Scientist: The site on bacterial molybdopterin adenylyltransferase mixes a few exposed hydrophobic side chains with polar loops and charges of both signs. How does a nanobody cover the greasy parts without stranding the polar ones?

The target sequence is MNSYKLAIVTVSDRSSRGERDDLSGPEIRRWAENNSLSVVREIIVPDEREIIKKTLIELCDEKIDLILTTGGTGFAPRDQTPEATKDVIEREAPGFAEAMRMKSLEITPHAMLSRAISGIRGKSLIINLPGSPKGVRENLQFIEKAIPHALSLLNNEVTDCGGK

The starting nanobody is QVQLQESGGGSVQAGGSLKLSCAASGRTSSIFAMGWFRQAPGQDREFVATIILESYTMYADSVKGRFTISRDNAKNTGYLQMNSLKPEDTAVYYCAAYDRDRRGNRNVYQYWGQGTQVTVSS

Colleague: We can follow that edit by edit, bearing in mind that every structure and every effect on binding here is computed, not measured. Numbering runs sequentially along each chain, with no antibody scheme. The parent sequence is the best design so far.

Scientist: The first round is Val108Leu in the binder's CDR3, where valine rests against the target's Gly18.

Colleague: It ranks about the same, so valine stays. Leucine lies against the target's Ser16 and Ile44, while the binder's Tyr98 trades a backbone hydrogen bond at Ile44 for one at Ser16. The rearrangement seems to bring no net benefit.

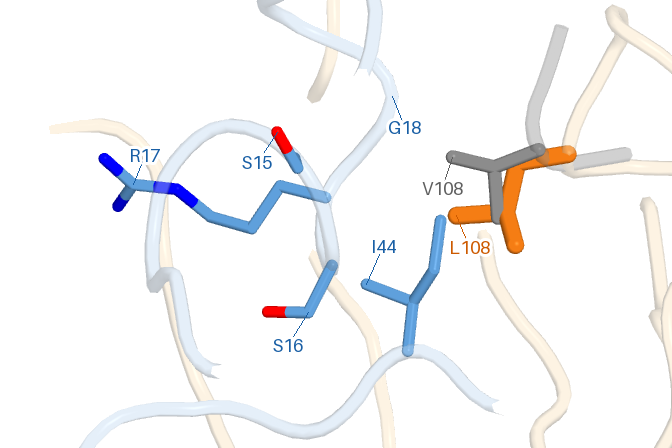
Val108Leu near the target's Ser16, Gly18 and Ile44, with the old side chain gray, the new one orange and target residues blue. These views use one predicted model apiece and draw its polar contacts as dashes; the text counts only contacts that most of the models share.

Scientist: What about Ile52Asp in CDR2? The isoleucine sits on the target's Pro46.

Colleague: That ranks worse and is dropped. No reliable pose emerges, but a carboxylate is probably a poor partner for a nonpolar proline ring.

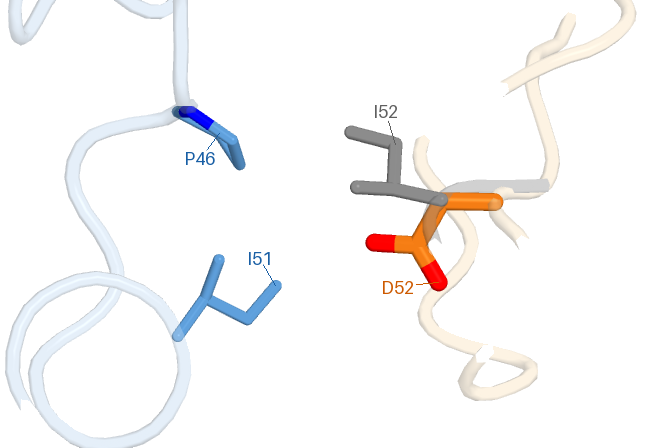
Ile52Asp with the target's Pro46 and Ile51.

Scientist: Phe32Tyr adds a hydroxyl to a CDR1 ring that covers the target's Ile43 and Val45.

Colleague: It ranks better and becomes the parent sequence. Tyrosine keeps the Ile43 contact, and the binder's Tyr109 now meets the target's Gly18. No hydrogen bond from the hydroxyl to the target appears, so the benefit may be indirect.

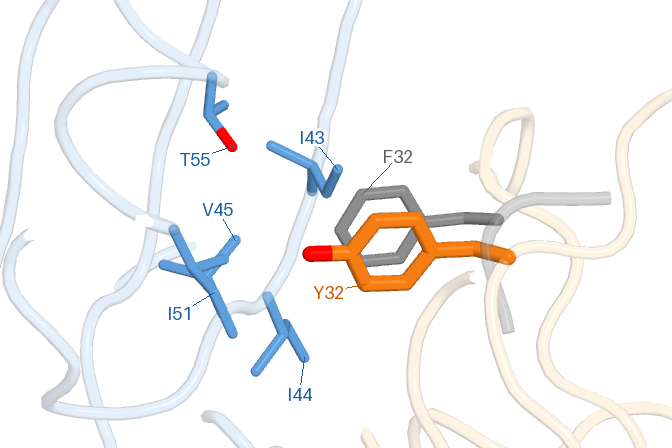
Phe32Tyr beside the target's Ile43, Ile44 and Val45.

Scientist: Next is Asn107Leu in CDR3. The asparagine hydrogen-bonds to the backbone of the target's Gly18.

Colleague: The variant ranks far worse, with no dependable pose. Leucine is similar in size but has no polar side-chain group, which suggests that the hydrogen bond matters.

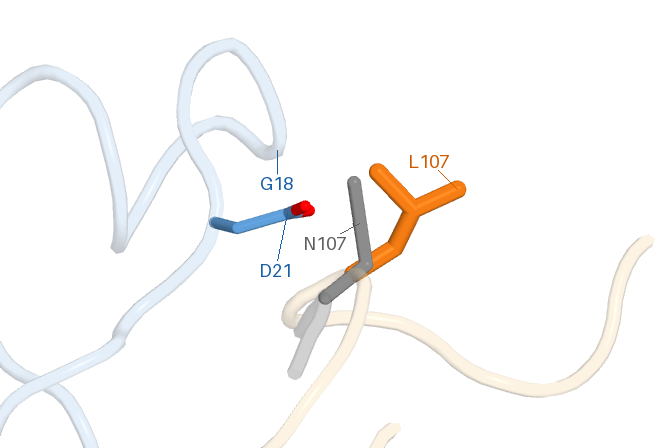
Asn107Leu near the target's Gly18 and Asp21.

Scientist: Now Tyr32Phe, Met58Asn and Tyr109Phe together. On the target, Tyr32 touches Ile43, CDR2's Met58 spans Ser16, Arg17 and Pro46, and CDR3's Tyr109 covers Arg17 and Gly18.

Colleague: This combination ranks worse, and its placement is uncertain. It undoes the favorable edit at 32, but the other edits could also contribute.

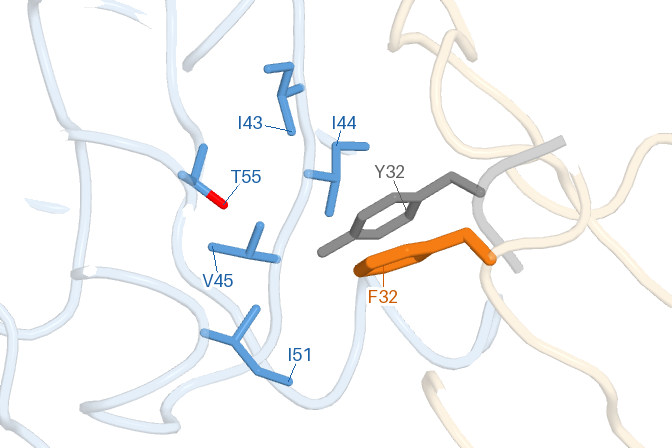
Tyr32Phe with the target's Ile43 and Val45.

Scientist: And Met58Pro, Arg100Lys and Val108Arg? Met58 has those same partners. In CDR3, Arg100 forms a salt bridge with the target's Glu58 but lies near its like-charged Arg41, while Val108 now touches the target's Ser16 and Ile44.

Colleague: Far worse in the ranking, and without a trustworthy pose. Proline might distort the binder's strand, or arginine might crowd valine's space, but the effects cannot be separated.

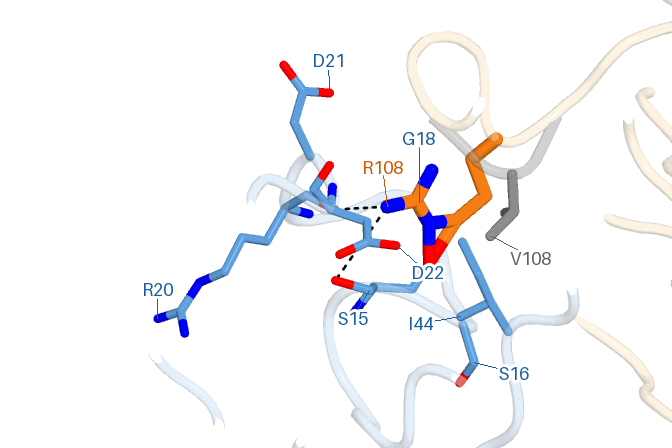
Val108Arg among the target's Ser15, Ser16, Asp21 and Ile44.

Scientist: Leu53Tyr enlarges a CDR2 residue that leans on the target's Lys54.

Colleague: The ranking is essentially unchanged, so leucine remains. Tyrosine touches the target's Ile51, Lys54 and Glu58 and hydrogen-bonds to Thr55 and Glu58. Those bonds may only repay the cost of displacing water.

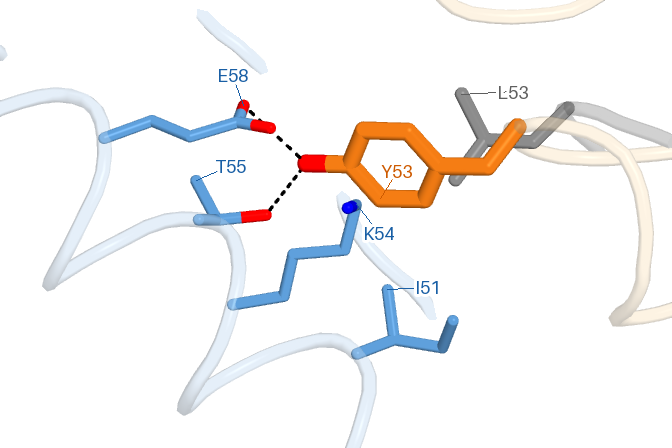
Leu53Tyr with the target's Ile51, Lys54, Thr55 and Glu58.

Scientist: What does Arg106Trp do? This CDR3 arginine lies against the target's Asp21 and Leu23, and its backbone pairs with that of Asp22.

Colleague: It ranks far worse, and no convincing pose results. A rigid indole plausibly suits this acidic loop less than a flexible cation, and could disturb the backbone pairing.

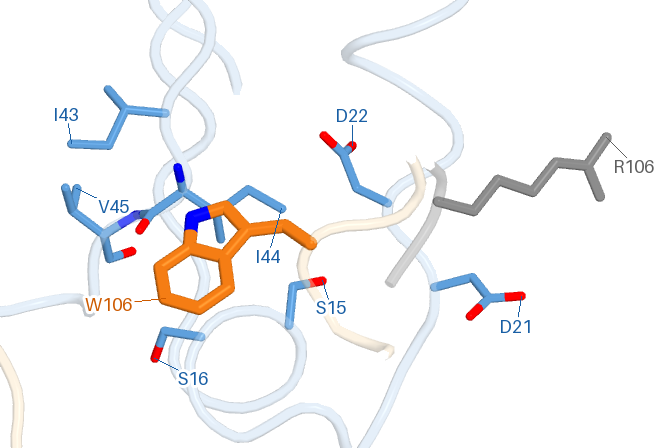
Arg106Trp laid onto the earlier design's pose, near the target's Asp21 and Asp22.

Scientist: Tyr56Asn removes a CDR2 ring that contacts the target's Ile51.

Colleague: It ranks level with the parent sequence and is not adopted. Asparagine still reaches Ile51. CDR3 gains hydrogen bonds to the target's Ser16 and Glu42, while the binder's Met58 leaves Ser16, so gains and losses may cancel.

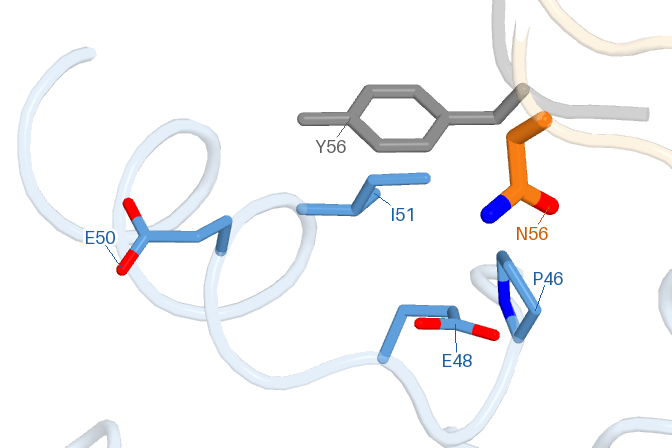
Tyr56Asn beside the target's Pro46, Glu48 and Ile51.

Scientist: Then Tyr56Leu, replacing the same tyrosine against Ile51?

Colleague: That one ranks far worse, with no settled pose. Leucine looks like a natural partner for isoleucine, yet asparagine is the one tolerated. The contacts don't explain the difference.

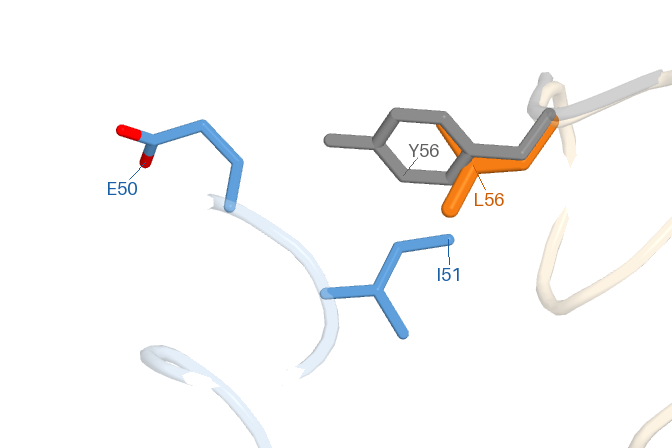
Tyr56Leu laid onto the earlier design's pose, by the target's Glu50 and Ile51.

Scientist: Leu53Gly takes away the side chain resting on the target's Lys54.

Colleague: It ranks far better, making a new parent sequence. Glycine has no lasting target contact, but elsewhere the binder's Tyr98 hydrogen-bonds to the Ser16 backbone, Arg100 bonds to Thr55, and Asp101 settles against Arg41. Since tyrosine's extra contacts bring no gain either, less bulk or a freer backbone may let the surrounding loops seat better.

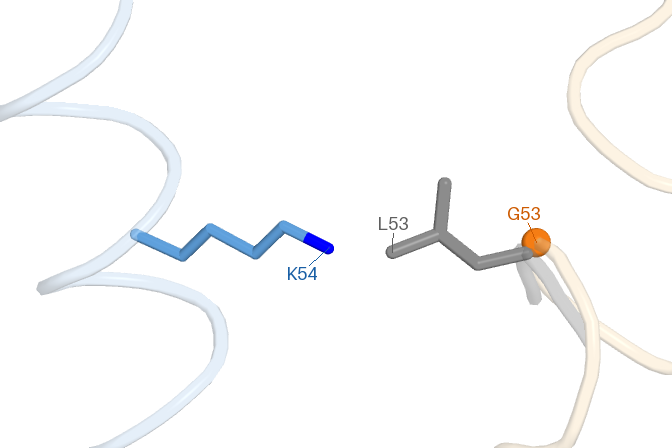
Leu53Gly next to the target's Lys54.

Scientist: How about Tyr56Trp? In this parent sequence, the tyrosine covers the target's Pro46, Glu48 and Ile51 and hydrogen-bonds to Glu48.

Colleague: Tryptophan ranks worse. It touches the same residues without the hydrogen bond. That loss or the larger ring could be responsible.

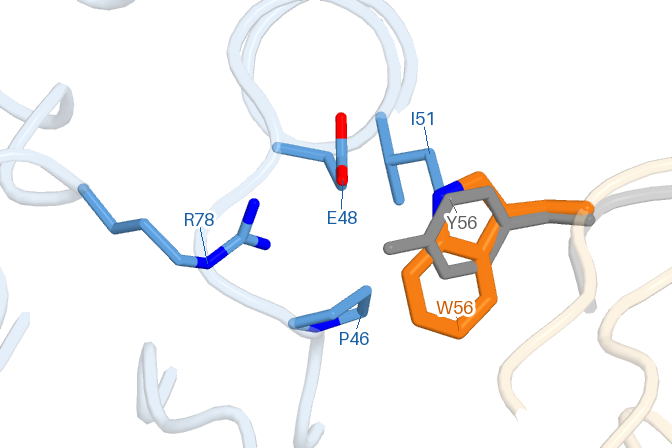
Tyr56Trp with the target's Pro46, Glu48, Ile51 and Arg78.

Scientist: Asn107Gly trims a residue that now hydrogen-bonds to the target's Asp21 as well as lying against Gly18 and bonding to its backbone.

Colleague: The design ranks far worse and cannot be placed with confidence. Together with the leucine result, this points to the amide as an anchor on that polar loop.

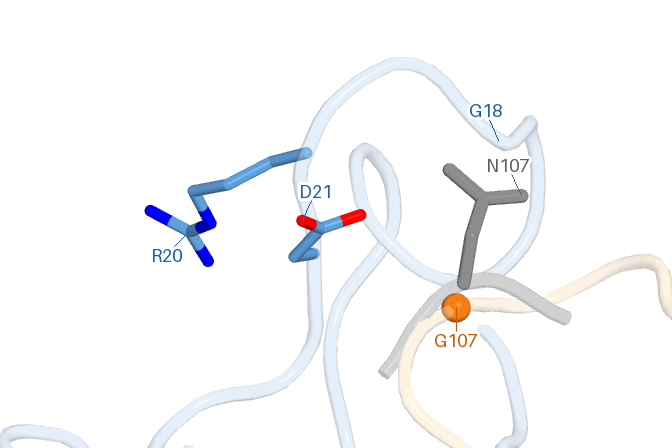
Asn107Gly near the target's Gly18, Arg20 and Asp21.

Scientist: Thr50Arg lengthens a CDR2 residue that only grazes the target's Arg17.

Colleague: It ranks far worse. Arginine gains a hydrogen bond to the target's Ser16, but the CDR3 contacts that came with Gly53 disappear, and others form. A long cation near Arg17 may push the binder into a less favorable position.

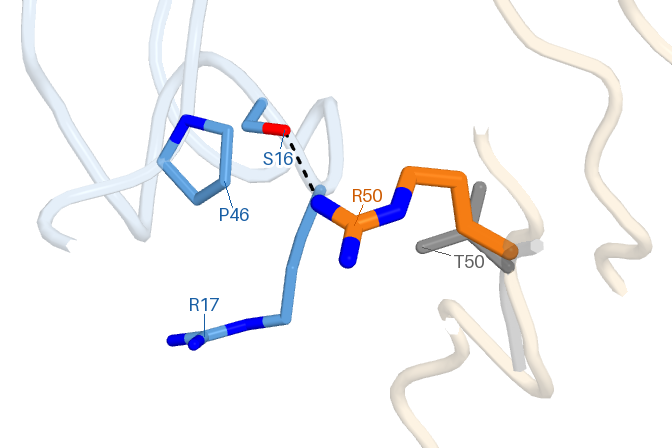
Thr50Arg with the target's Ser16, Arg17 and Pro46.

Scientist: Consider Tyr56Phe, Met58Ile and Tyr109Trp. Tyr56 covers the target's Pro46, Glu48 and Ile51, bonding to Glu48. Met58 touches the target's Ser16 and Arg17, and Tyr109 its Arg17 and Gly18.

Colleague: Together they rank worse. Phenylalanine keeps the packing but loses the hydrogen bond, isoleucine reaches only Arg17, and tryptophan lies on Arg17 and bonds to its backbone. The binder's Phe47 also leaves the target's Glu19. The fit around that loop may suffer, though no single edit can be blamed.

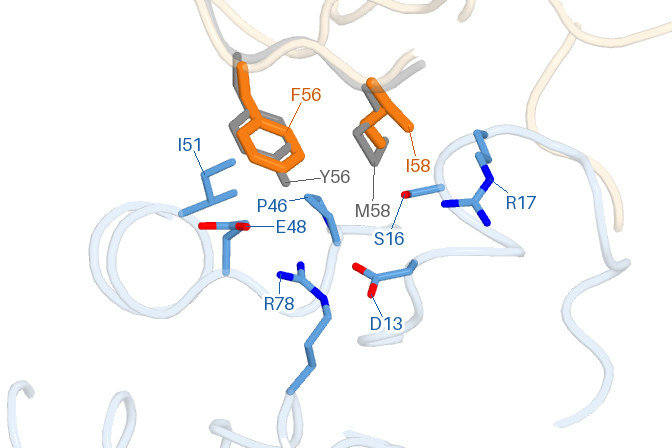
Tyr56Phe and Met58Ile near the target's Ser16, Arg17, Pro46 and Glu48.

Scientist: Now Tyr56Phe with Arg100Glu and Arg102Met, from the same Tyr56 contacts. Arg100 touches the target's Ile43, bonds to Thr55 and pairs with Glu58. CDR3's Arg102 forms a salt bridge with the target's Asp22, lies along Glu42 and Ile44, and pairs backbones with Glu42.

Colleague: This set ranks far better, and all of it enters the parent sequence. Phe56 keeps its packing, Glu100 merely brushes the target's Arg41, Glu42 and Ile43, and Met102 retains the backbone bond and the contacts with Glu42 and Ile44. The binder's Tyr32 gains Ile43 and Val45, and its Phe37 reaches Arg17. Both salt bridges evidently can go. Methionine may suit Ile44, and glutamate may relieve repulsion near Arg41, but neither edit is isolated.

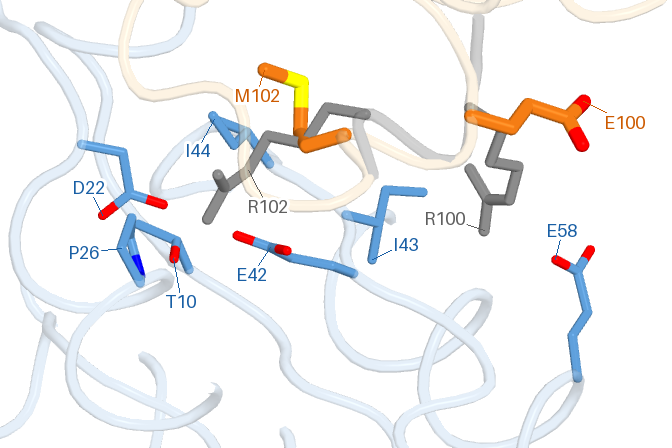
Arg102Met and Arg100Glu with the target's Asp22, Glu42, Ile43, Ile44 and Glu58.

Scientist: What of Tyr98Leu, Arg106Lys and Tyr109Gly in CDR3? Tyr98 rests on the target's Ile44 and bonds to its backbone. Arg106 pairs backbones with Asp22 and touches Leu23. Tyr109 covers Ser16 and Gly18 and bonds to the Ser16 backbone.

Colleague: They rank far worse, leaving no credible pose. Losing both tyrosines probably removes packing and hydrogen bonds together, though lysine could share the blame.

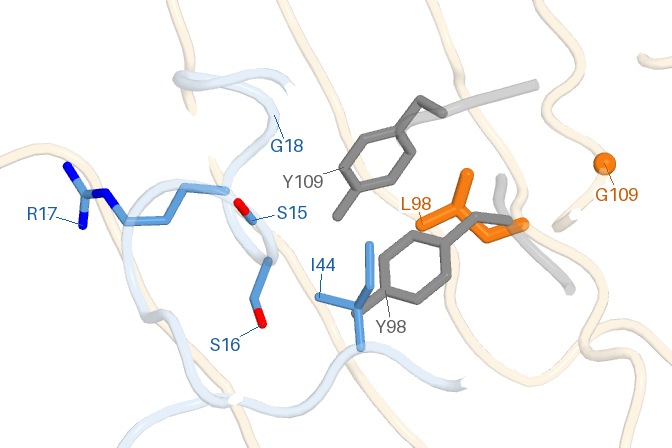
Tyr98Leu and Tyr109Gly laid onto the earlier design's pose, near the target's Ser16, Gly18 and Ile44.

Scientist: Which design comes out best overall?

Colleague: The one carrying Phe32Tyr, Leu53Gly, Tyr56Phe, Arg100Glu and Arg102Met. It ranks far better than the start, with a confidently predicted interface.

Its sequence is QVQLQESGGGSVQAGGSLKLSCAASGRTSSIYAMGWFRQAPGQDREFVATIIGESFTMYADSVKGRFTISRDNAKNTGYLQMNSLKPEDTAVYYCAAYDEDMRGNRNVYQYWGQGTQVTVSS

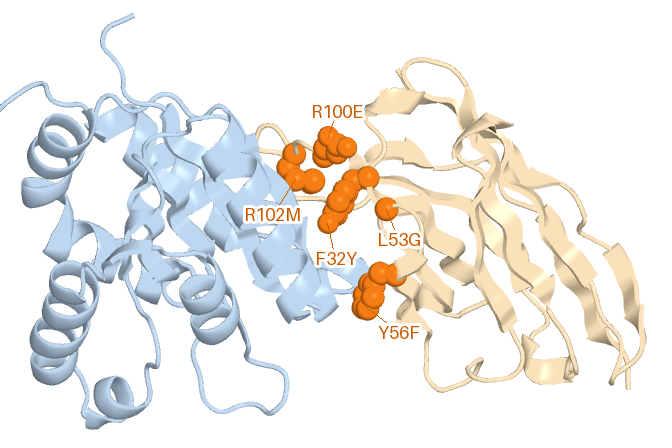
The final complex, with the target pale blue, the binder pale orange and side chains that differ from the start as orange spheres.

Scientist: So what does this target want from a binder?

Colleague: The predictions favor nonpolar cover from the target's Ile43 through Pro46 and on Ile51, supplied by the binder's Tyr32, Ile52, Phe56, Met58, Tyr98 and Met102. They also favor hydrogen bonds to exposed target backbone: Tyr98 to Ile44, Met102 and Gly104 to Glu42, Arg106 to Asp22, and Tyr109 to Ser16. Framework Phe37 and Phe47 flank the target's Arg17. On the binder, the preferences are glycine at 53 and asparagine at 107, while arginines at 100 and 102 appear dispensable.

They disfavor aspartate at 52, arginine at 50, tryptophan at 106, and leucine or tryptophan at 56. Support for Phe56, Glu100 and Met102 applies only to the group, and added contacts alone do not reliably improve predicted binding.